# Fitting an antibody to a DUF4248 protein

How can an antibody cover a greasy patch while satisfying the charges and backbone carbonyls around it? That is the problem posed by this site on a DUF4248 domain-containing protein from *Segatella copri*. All structures and binding changes here are computed predictions, not observations.

Target: MEQNKDNFKIREYGRMELAAKYCNCIMPESVWKKFRRWMHLYPGLMEQLAAIGYTERSRSFTPAQVRLIVDALGEP

Starting antibody Fv: VH: QVQLQESGPGLVAPSQSLSITCTVSGFSLSDKSVNWVRQPPGKGLEWLGMIRSDGSTSYNSALKSRLSISKDNSKSQVFLKMNSLHTDDTARYYCARMVRRALDYWGQGTTLTVSS VL: DIVLTQSPASLSASVGETVTITCRASGNVRIQLAWYQQKQGKSPQLLVYYAEILEDGVPSRFSGSGSGTQYSLKINSLQPDDFGSYYCQHDDNSLVTFGGGTKLEIK

This is the structural model for those sequences.
Amino acid sequence: MEQNKDNFKIREYGRMELAAKYCNCIMPESVWKKFRRWMHLYPGLMEQLAAIGYTERSRSFTPAQVRLIVDALGEP
Amino acid sequence: QVQLQESGPGLVAPSQSLSITCTVSGFSLSDKSVNWVRQPPGKGLEWLGMIRSDGSTSYNSALKSRLSISKDNSKSQVFLKMNSLHTDDTARYYCARMVRRALDYWGQGTTLTVSS
Amino acid sequence: DIVLTQSPASLSASVGETVTITCRASGNVRIQLAWYQQKQGKSPQLLVYYAEILEDGVPSRFSGSGSGTQYSLKINSLQPDDFGSYYCQHDDNSLVTFGGGTKLEIK
Repeated sequence: MEQNKDNFKIREYGRMELAAKYCNCIMPESVWKKFRRWMHLYPGLMEQLAAIGYTERSRSFTPAQVRLIVDALGEP
Repeated sequence: QVQLQESGPGLVAPSQSLSITCTVSGFSLSDKSVNWVRQPPGKGLEWLGMIRSDGSTSYNSALKSRLSISKDNSKSQVFLKMNSLHTDDTARYYCARMVRRALDYWGQGTTLTVSS
Repeated sequence: DIVLTQSPASLSASVGETVTITCRASGNVRIQLAWYQQKQGKSPQLLVYYAEILEDGVPSRFSGSGSGTQYSLKINSLQPDDFGSYYCQHDDNSLVTFGGGTKLEIK
């Protein structure tokens, strides 16, 4: 049985789940704050996310939204 | 806690091949990409290539025909091979981890001298 | 391929002064720009990523800025420990390039 291939995959992620892959911060609130800052900083990313259904109330990212984030911020 | 360490032959003759090993700890090669960068004495940094978490590679186009990067995830090792060495390949060779499109941890580097 | 041009190539400044190093990209790099410090005989160390975000542990007297094709690293209140070489870097979809470097000498 092949055990976990720890490769990052494009799939649905919870927002904290994805943010934690990019940042190893001690406090959970710092993790989301940093990640959200990075998303807002990259030109056009928030507009692209909104165009495919992301809102400030979203608690997860769809696979298509994850693709946009990875294309902008790099792999975690 | 994150560490990278290069090891290589030190001195190699022209036209021979180079093999350098990067041993990593504090993270998994299945999670992060590793890059190779060299620095000739007194000169700037030159990117050589990378191997991604999924094993795919990218190379500096000027050097691509002579480079091969591979890894063994279970041994936490990344390998750089370079063929047809010239004296111009004399440099310090680094491996470094990439995250957020930046190189956050670097090894100490290993010096390669190409000389008759 | 993106080319990064740093200026100046070398710079002398006194302790306590403020200096600015620039990195110009041949195309829009959309803040995907990092800065490194390399002290004599040591490995490079990451200072800044995403153009303006300091790596943990980097003193707040360092700051990055810029957008599009023009980026800067500013060092306030130079300390003796700040001398060395500084490099900018961009990752264009797994094609990585470095600027030519700036050598900072403190007097």

Numbering runs sequentially along each chain.

## Variant 1

Does predicted binding rise, fall or hold with heavy-chain glycine in place of Ser30, threonine in place of Ser53 and serine in place of Arg101, plus light-chain aspartate in place of Tyr49? Ser30 contacts target Asp6 and Asn7, while Ser53 only grazes the target. Arg101 hydrogen-bonds to the target backbone at Asp71 and Ala72, and Tyr49 lies against target Trp38.

Result: It falls sharply, and no reliable complex emerges. Serine probably cannot span arginine's reach, but no mutation is isolated.

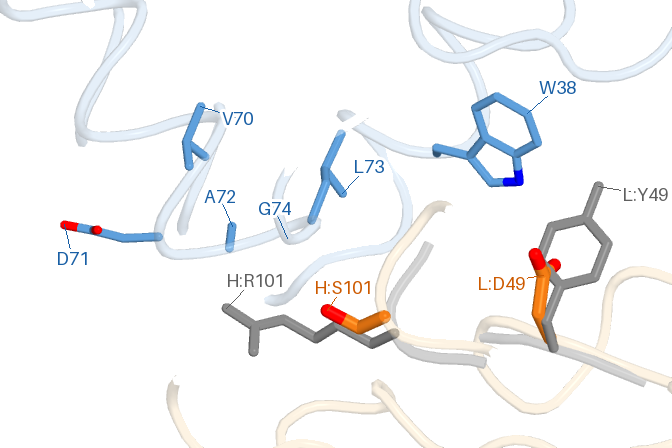
Heavy-chain Ser101 and light-chain Asp49 near target Trp38, Asp71 and Ala72, with old side chains gray, new ones orange and target residues blue. In every panel, a dashed line is a polar contact in that particular model; the text goes by what most predictions agree on, which may be fewer bonds.

## Variant 2

Is predicted binding impaired by light-chain serine in place of Tyr50 and asparagine in place of Asp56? Tyr50 touches target Trp38 and Leu73; Asp56 forms a salt bridge with target Lys34.

Result: Yes, severely. The antibody shifts, Ser50 keeps only Trp38, and Asn56 meets target Asn24. Losing the ring, the salt bridge or both may be responsible.

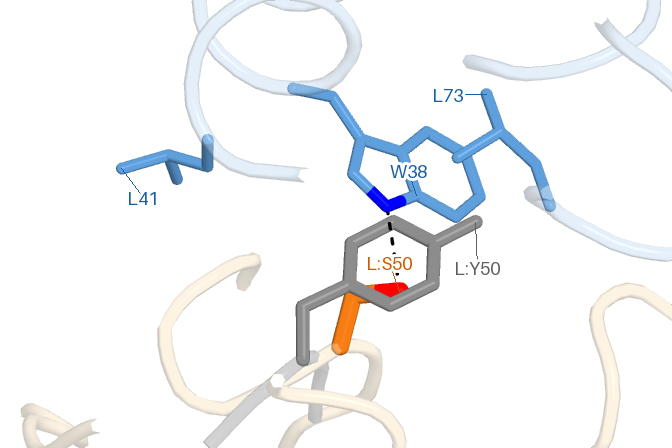
Light-chain Ser50 with target Trp38, Leu41 and Leu73.

## Variant 3

Should we expect a boost from heavy-chain phenylalanine in place of Arg101, plus light-chain leucine in place of Ile31, threonine in place of Tyr49 and phenylalanine in place of Tyr50? Arg101 bonds to target backbone, Ile31 touches target Leu41, Tyr42 and Pro43, and both tyrosines contact target Trp38.

Result: No, expect a steep decline, with no dependable pose. One possible cause is that Phe101's ring cannot donate hydrogen bonds.

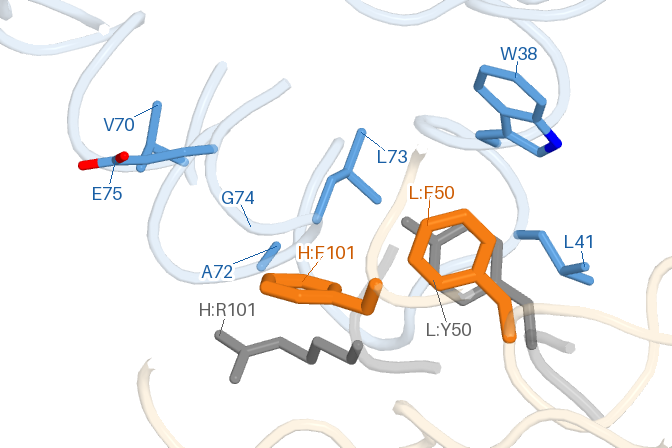
Heavy-chain Phe101 and light-chain Phe50 near target Trp38, Ala72 and Leu73.

## Variant 4

Is binding predicted to improve or suffer with heavy-chain serine in place of Asp54, plus light-chain arginine in place of Gln32 and phenylalanine in place of both Tyr50 and Glu52? Asp54 grazes target Asn7, and Gln32 contacts target Tyr42 and Ala72. Tyr50 bonds to target Leu73's backbone; Glu52 pairs with target Arg37 and touches Leu41.

Result: It improves, and all four mutations enter the running best. Ser54 hydrogen-bonds to Asn7, and Arg32 to Tyr42 and Asp71's backbone. Phe50 still covers Trp38 and Leu73, and Phe52 touches Leu41. The new bonds may outweigh the lost polar contacts, though credit cannot be divided.

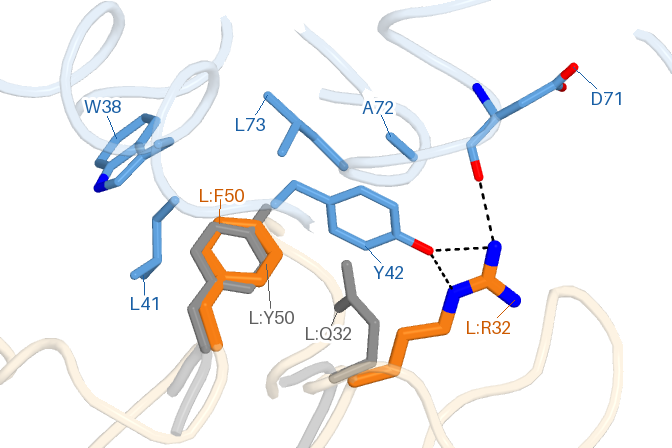
Light-chain Phe50 and Arg32 with target Trp38, Tyr42, Asp71 and Leu73.

## Variant 5

Does predicted binding rise, fall or hold with heavy-chain tyrosine in place of Arg52 and arginine in place of Gly55, plus light-chain leucine in place of both Ile31 and Tyr49? Arg52 touches target Asn7, Gly55 has no steady partner, Ile31 covers target Leu41 through Pro43, and Tyr49 meets target Trp38.

Result: It falls sharply. Tyr52 meets target Lys5, Arg55 finds nothing, Leu31 loses Leu41 and Leu49 loses Trp38. Poorer hydrophobic coverage may contribute.

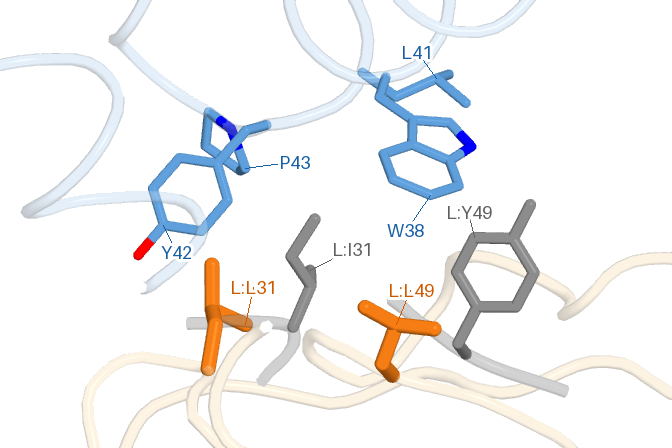
Light-chain Leu31 and Leu49 with target Trp38, Leu41, Tyr42 and Pro43.

## Variant 6

Is predicted binding impaired by heavy-chain serine in place of Arg100, plus light-chain valine in place of Arg32, isoleucine in place of Tyr49 and tyrosine in place of Asp56? Arg100 bonds to target Tyr22's backbone and, like Tyr49, touches target Trp38. Arg32 bonds to target Tyr42 and Asp71; Asp56 pairs with target Lys34.

Result: Yes, impaired. The pose moves. Ser100 and Ile49 retain Trp38, and Ser100 gains a backbone bond to target Glu75. Losing both arginines' hydrogen bonds and the salt bridge probably costs more.

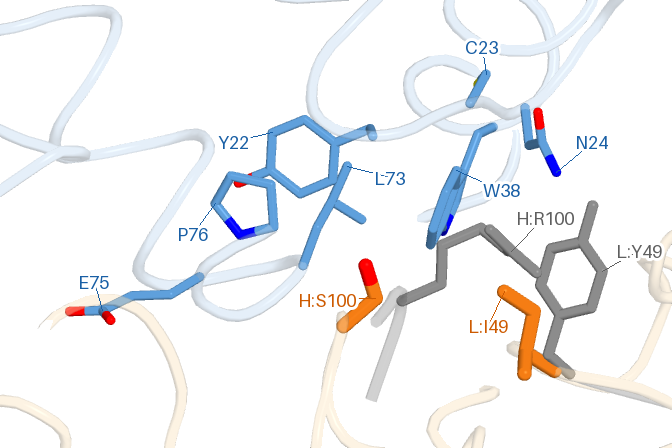
Heavy-chain Ser100 and light-chain Ile49 near target Tyr22 and Trp38.

## Variant 7

Should we expect a boost from heavy-chain alanine in place of Ser58 and light-chain asparagine in place of Phe52? Ser58 has no steady partner; Phe52 rests on target Leu41.

Result: No, expect little change, so the running best stands. Ala58 remains unengaged and Asn52 only brushes Leu41. The ring seems dispensable, although new contacts, including a salt bridge from heavy-chain Asp31 to target Lys21, may compensate.

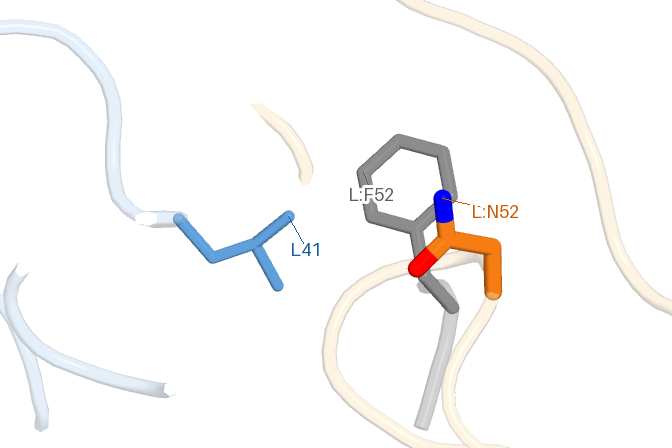
Light-chain Asn52 beside target Leu41.

## Variant 8

Is heavy-chain lysine in place of Arg100 predicted to help or spoil binding? Arg100 bonds to target Tyr22's backbone and lies against Trp38.

Result: It spoils it badly. Lys100 keeps Trp38 but loses the hydrogen bond, and the antibody shifts. Charge is conserved, so arginine's reach and flat, hydrogen-donating guanidinium group probably matter.

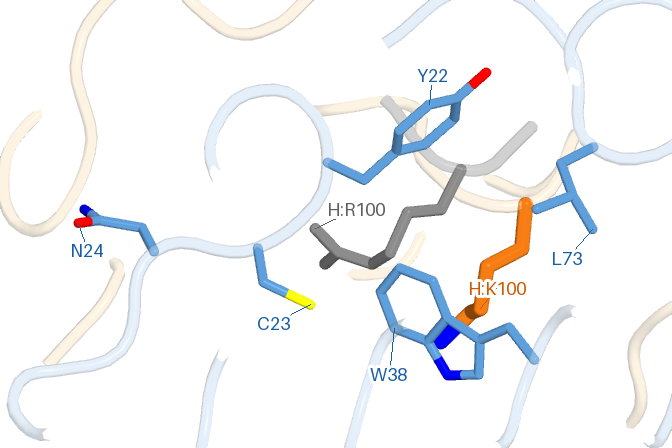
Heavy-chain Lys100 with target Tyr22 and Trp38.

## Variant 9

Does predicted binding rise, fall or hold with heavy-chain histidine in place of Arg100 and light-chain lysine in place of Arg32? These arginines bond to the target backbone at Tyr22 and Asp71, respectively.

Result: It falls sharply, leaving no trustworthy pose. Probably at least one replacement cannot reproduce arginine's bonding geometry.

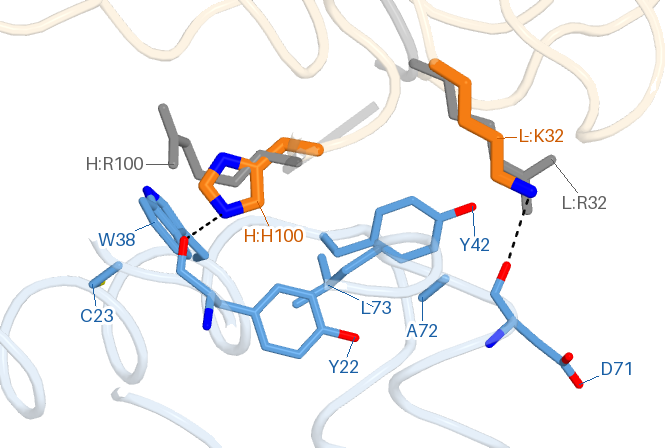
Heavy-chain His100 and light-chain Lys32 near target Tyr22, Tyr42 and Asp71.

## Variant 10

Is predicted binding impaired by heavy-chain valine in place of Thr57, which makes no lasting target contact?

Result: No, it is about the same. Val57 is similarly shaped and equally unengaged. The running best keeps threonine.

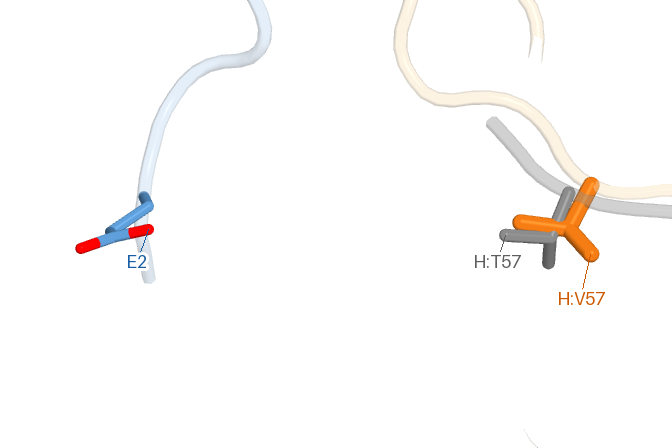
Heavy-chain Val57 with target Glu2.

## Variant 11

Should we expect a boost from light-chain tyrosine in place of Arg32 and leucine in place of Ile53? Arg32 bonds to target Tyr42 and Asp71; Ile53 touches target Arg37, Trp38 and Leu41.

Result: No, expect a steep decline, without a credible complex. A rigid ring may be unable to bridge arginine's two partners, though Leu53 could contribute.

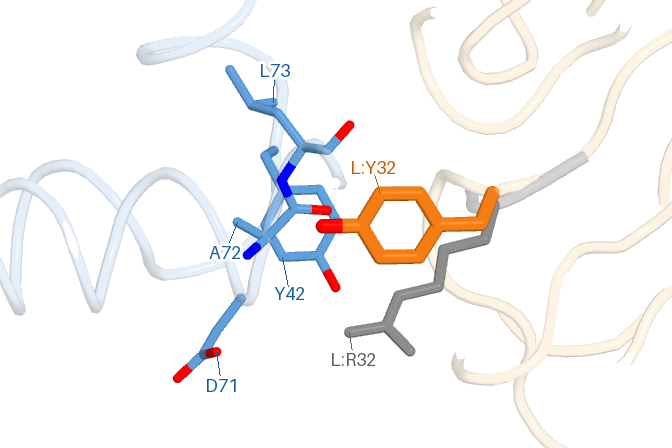
Light-chain Tyr32, overlaid on the earlier pose, near target Tyr42 and Asp71.

## Variant 12

Is binding predicted to improve or suffer with heavy-chain aspartate in place of Ser54, plus light-chain aspartate in place of Arg30, glutamate in place of Arg32 and tyrosine in place of Phe50? Ser54 bonds to target Asn7, and Arg30 skims target Tyr42 and Pro43. Arg32 bonds to Tyr42 and target Asp71; Phe50 covers target Trp38 and Leu73.

Result: It suffers greatly, and no convincing pose remains. Asp54 and Tyr50 restore starting residues, so suspicion falls on the charge reversals, especially glutamate near Asp71.

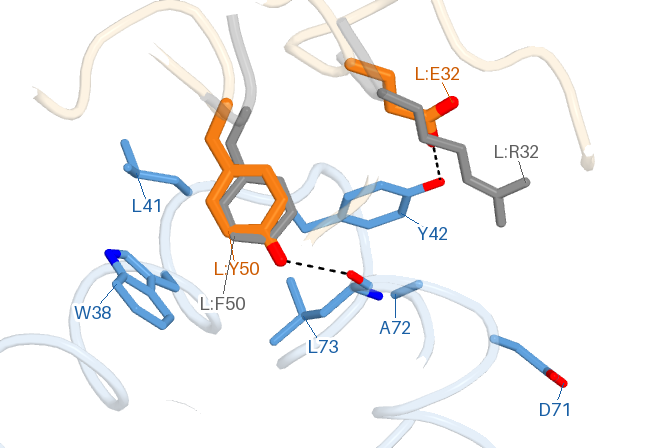
Light-chain Tyr50 and Glu32 near target Trp38, Tyr42, Asp71 and Leu73.

## Variant 13

Does predicted binding rise, fall or hold with heavy-chain asparagine in place of both Ser58 and Arg100 and methionine in place of Val99, plus light-chain tyrosine in place of Arg32? Ser58 is unengaged, Val99 and Arg100 contact target Tyr22, and Arg32 bonds to target Tyr42 and Asp71.

Result: It falls sharply, with no reliable placement. Removing both arginines is again a plausible cause.

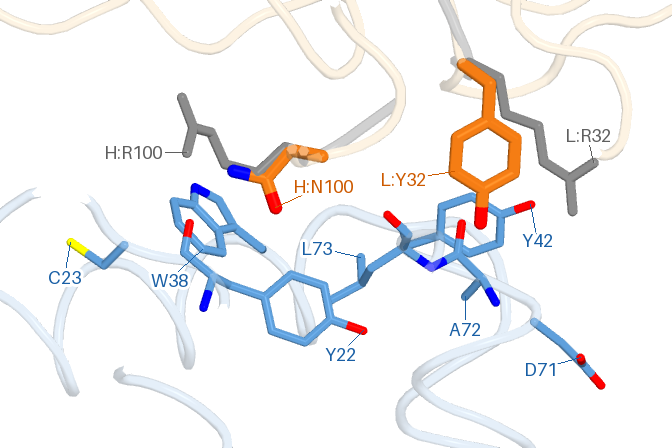
Light-chain Tyr32 and heavy-chain Asn100, overlaid on the earlier pose, near target Tyr22, Tyr42 and Asp71.

## Variant 14

Is predicted binding impaired by light-chain valine in place of Ile53, which touches target Arg37, Trp38 and Leu41?

Result: Not at all; it is enhanced, and valine joins the running best. Val53 touches only Arg37, so the contacts do not explain the gain.

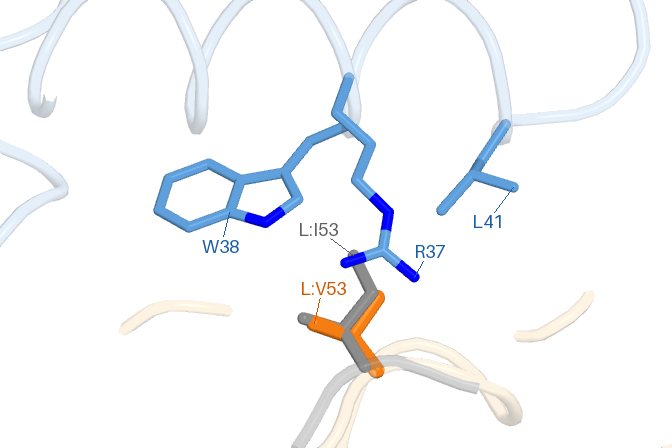
Light-chain Val53 with target Arg37, Trp38 and Leu41.

## Variant 15

Should we expect a boost from heavy-chain leucine in place of Met98 and light-chain tyrosine in place of Ser94? Neither original residue steadily touches the target.

Result: Yes, a boost is likely, and both are carried forward. Tyr94 lies against target Glu75 and bonds to its backbone, while heavy-chain Arg52 gains a salt bridge there. Tyrosine's reach plausibly helps, but the unengaged Leu98 may act indirectly.

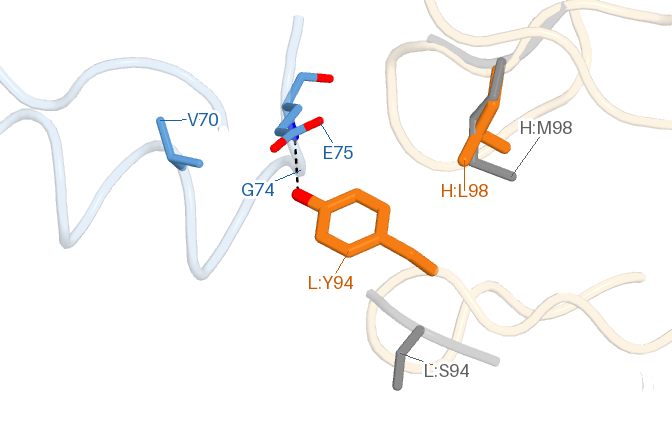
Light-chain Tyr94 and heavy-chain Leu98 with target Gly74 and Glu75.

## Variant 16

Is light-chain proline in place of Phe50 predicted to help or spoil binding? Phe50 covers target Trp38 and Leu73.

Result: It spoils it badly. The pose shifts, and Pro50 trades both partners for target Tyr42. Like serine, proline is probably too small to span them, and it may also distort the loop.

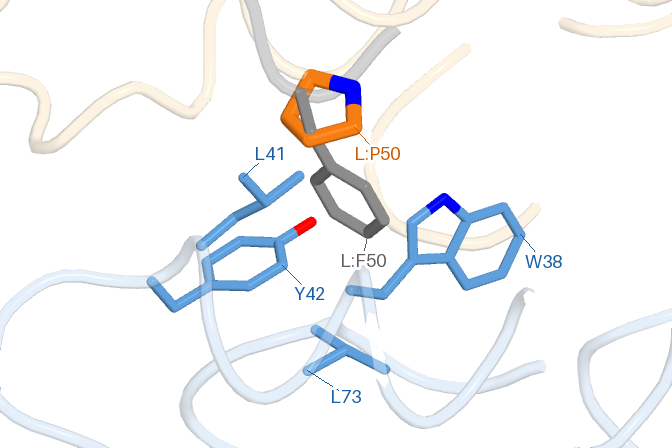
Light-chain Pro50 with target Trp38, Tyr42 and Leu73.

## What this target wants

The overall best is variant 15, predicted to bind far better than the start: VH: QVQLQESGPGLVAPSQSLSITCTVSGFSLSDKSVNWVRQPPGKGLEWLGMIRSSGSTSYNSALKSRLSISKDNSKSQVFLKMNSLHTDDTARYYCARLVRRALDYWGQGTTLTVSS VL: DIVLTQSPASLSASVGETVTITCRASGNVRIRLAWYQQKQGKSPQLLVYFAFVLEDGVPSRFSGSGSGTQYSLKINSLQPDDFGSYYCQHDDNYLVTFGGGTKLEIK

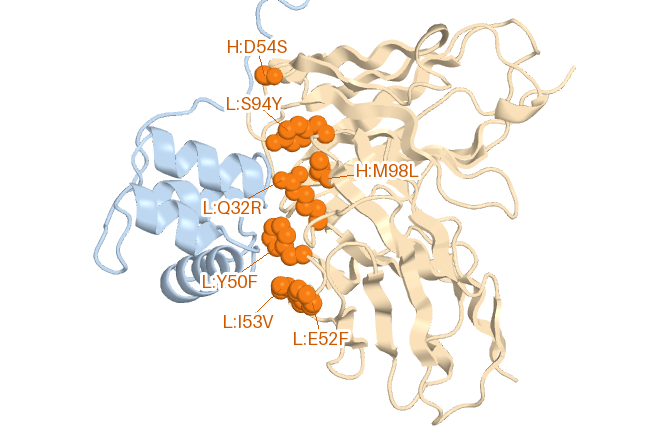
The final complex, with the target pale blue, the antibody pale orange and changed side chains as orange spheres.

The predictions favor arginines that donate hydrogen bonds to the target backbone: heavy-chain Arg100 to Tyr22, heavy-chain Arg101 to Asp71 and Ala72, and light-chain Arg32 to Asp71. Only Arg100 is tested alone, and even lysine is a poor substitute.

They also favor hydrophobic cover for target Trp38, Leu41, Tyr42 and Leu73, supplied by light-chain Ile31 and aromatic rings at 49 and 50. At the edges, they favor light-chain Val53, Asp56 opposite target Lys34 and Tyr94 against target Glu75, with heavy-chain Ser54 beside target Asp6 and Asn7.

Heavy-chain 57 and 58 and light-chain 52 appear tolerant. The predictions weigh against replacing the three arginines, shrinking light-chain 50 or putting acids at light-chain 30 and 32 together.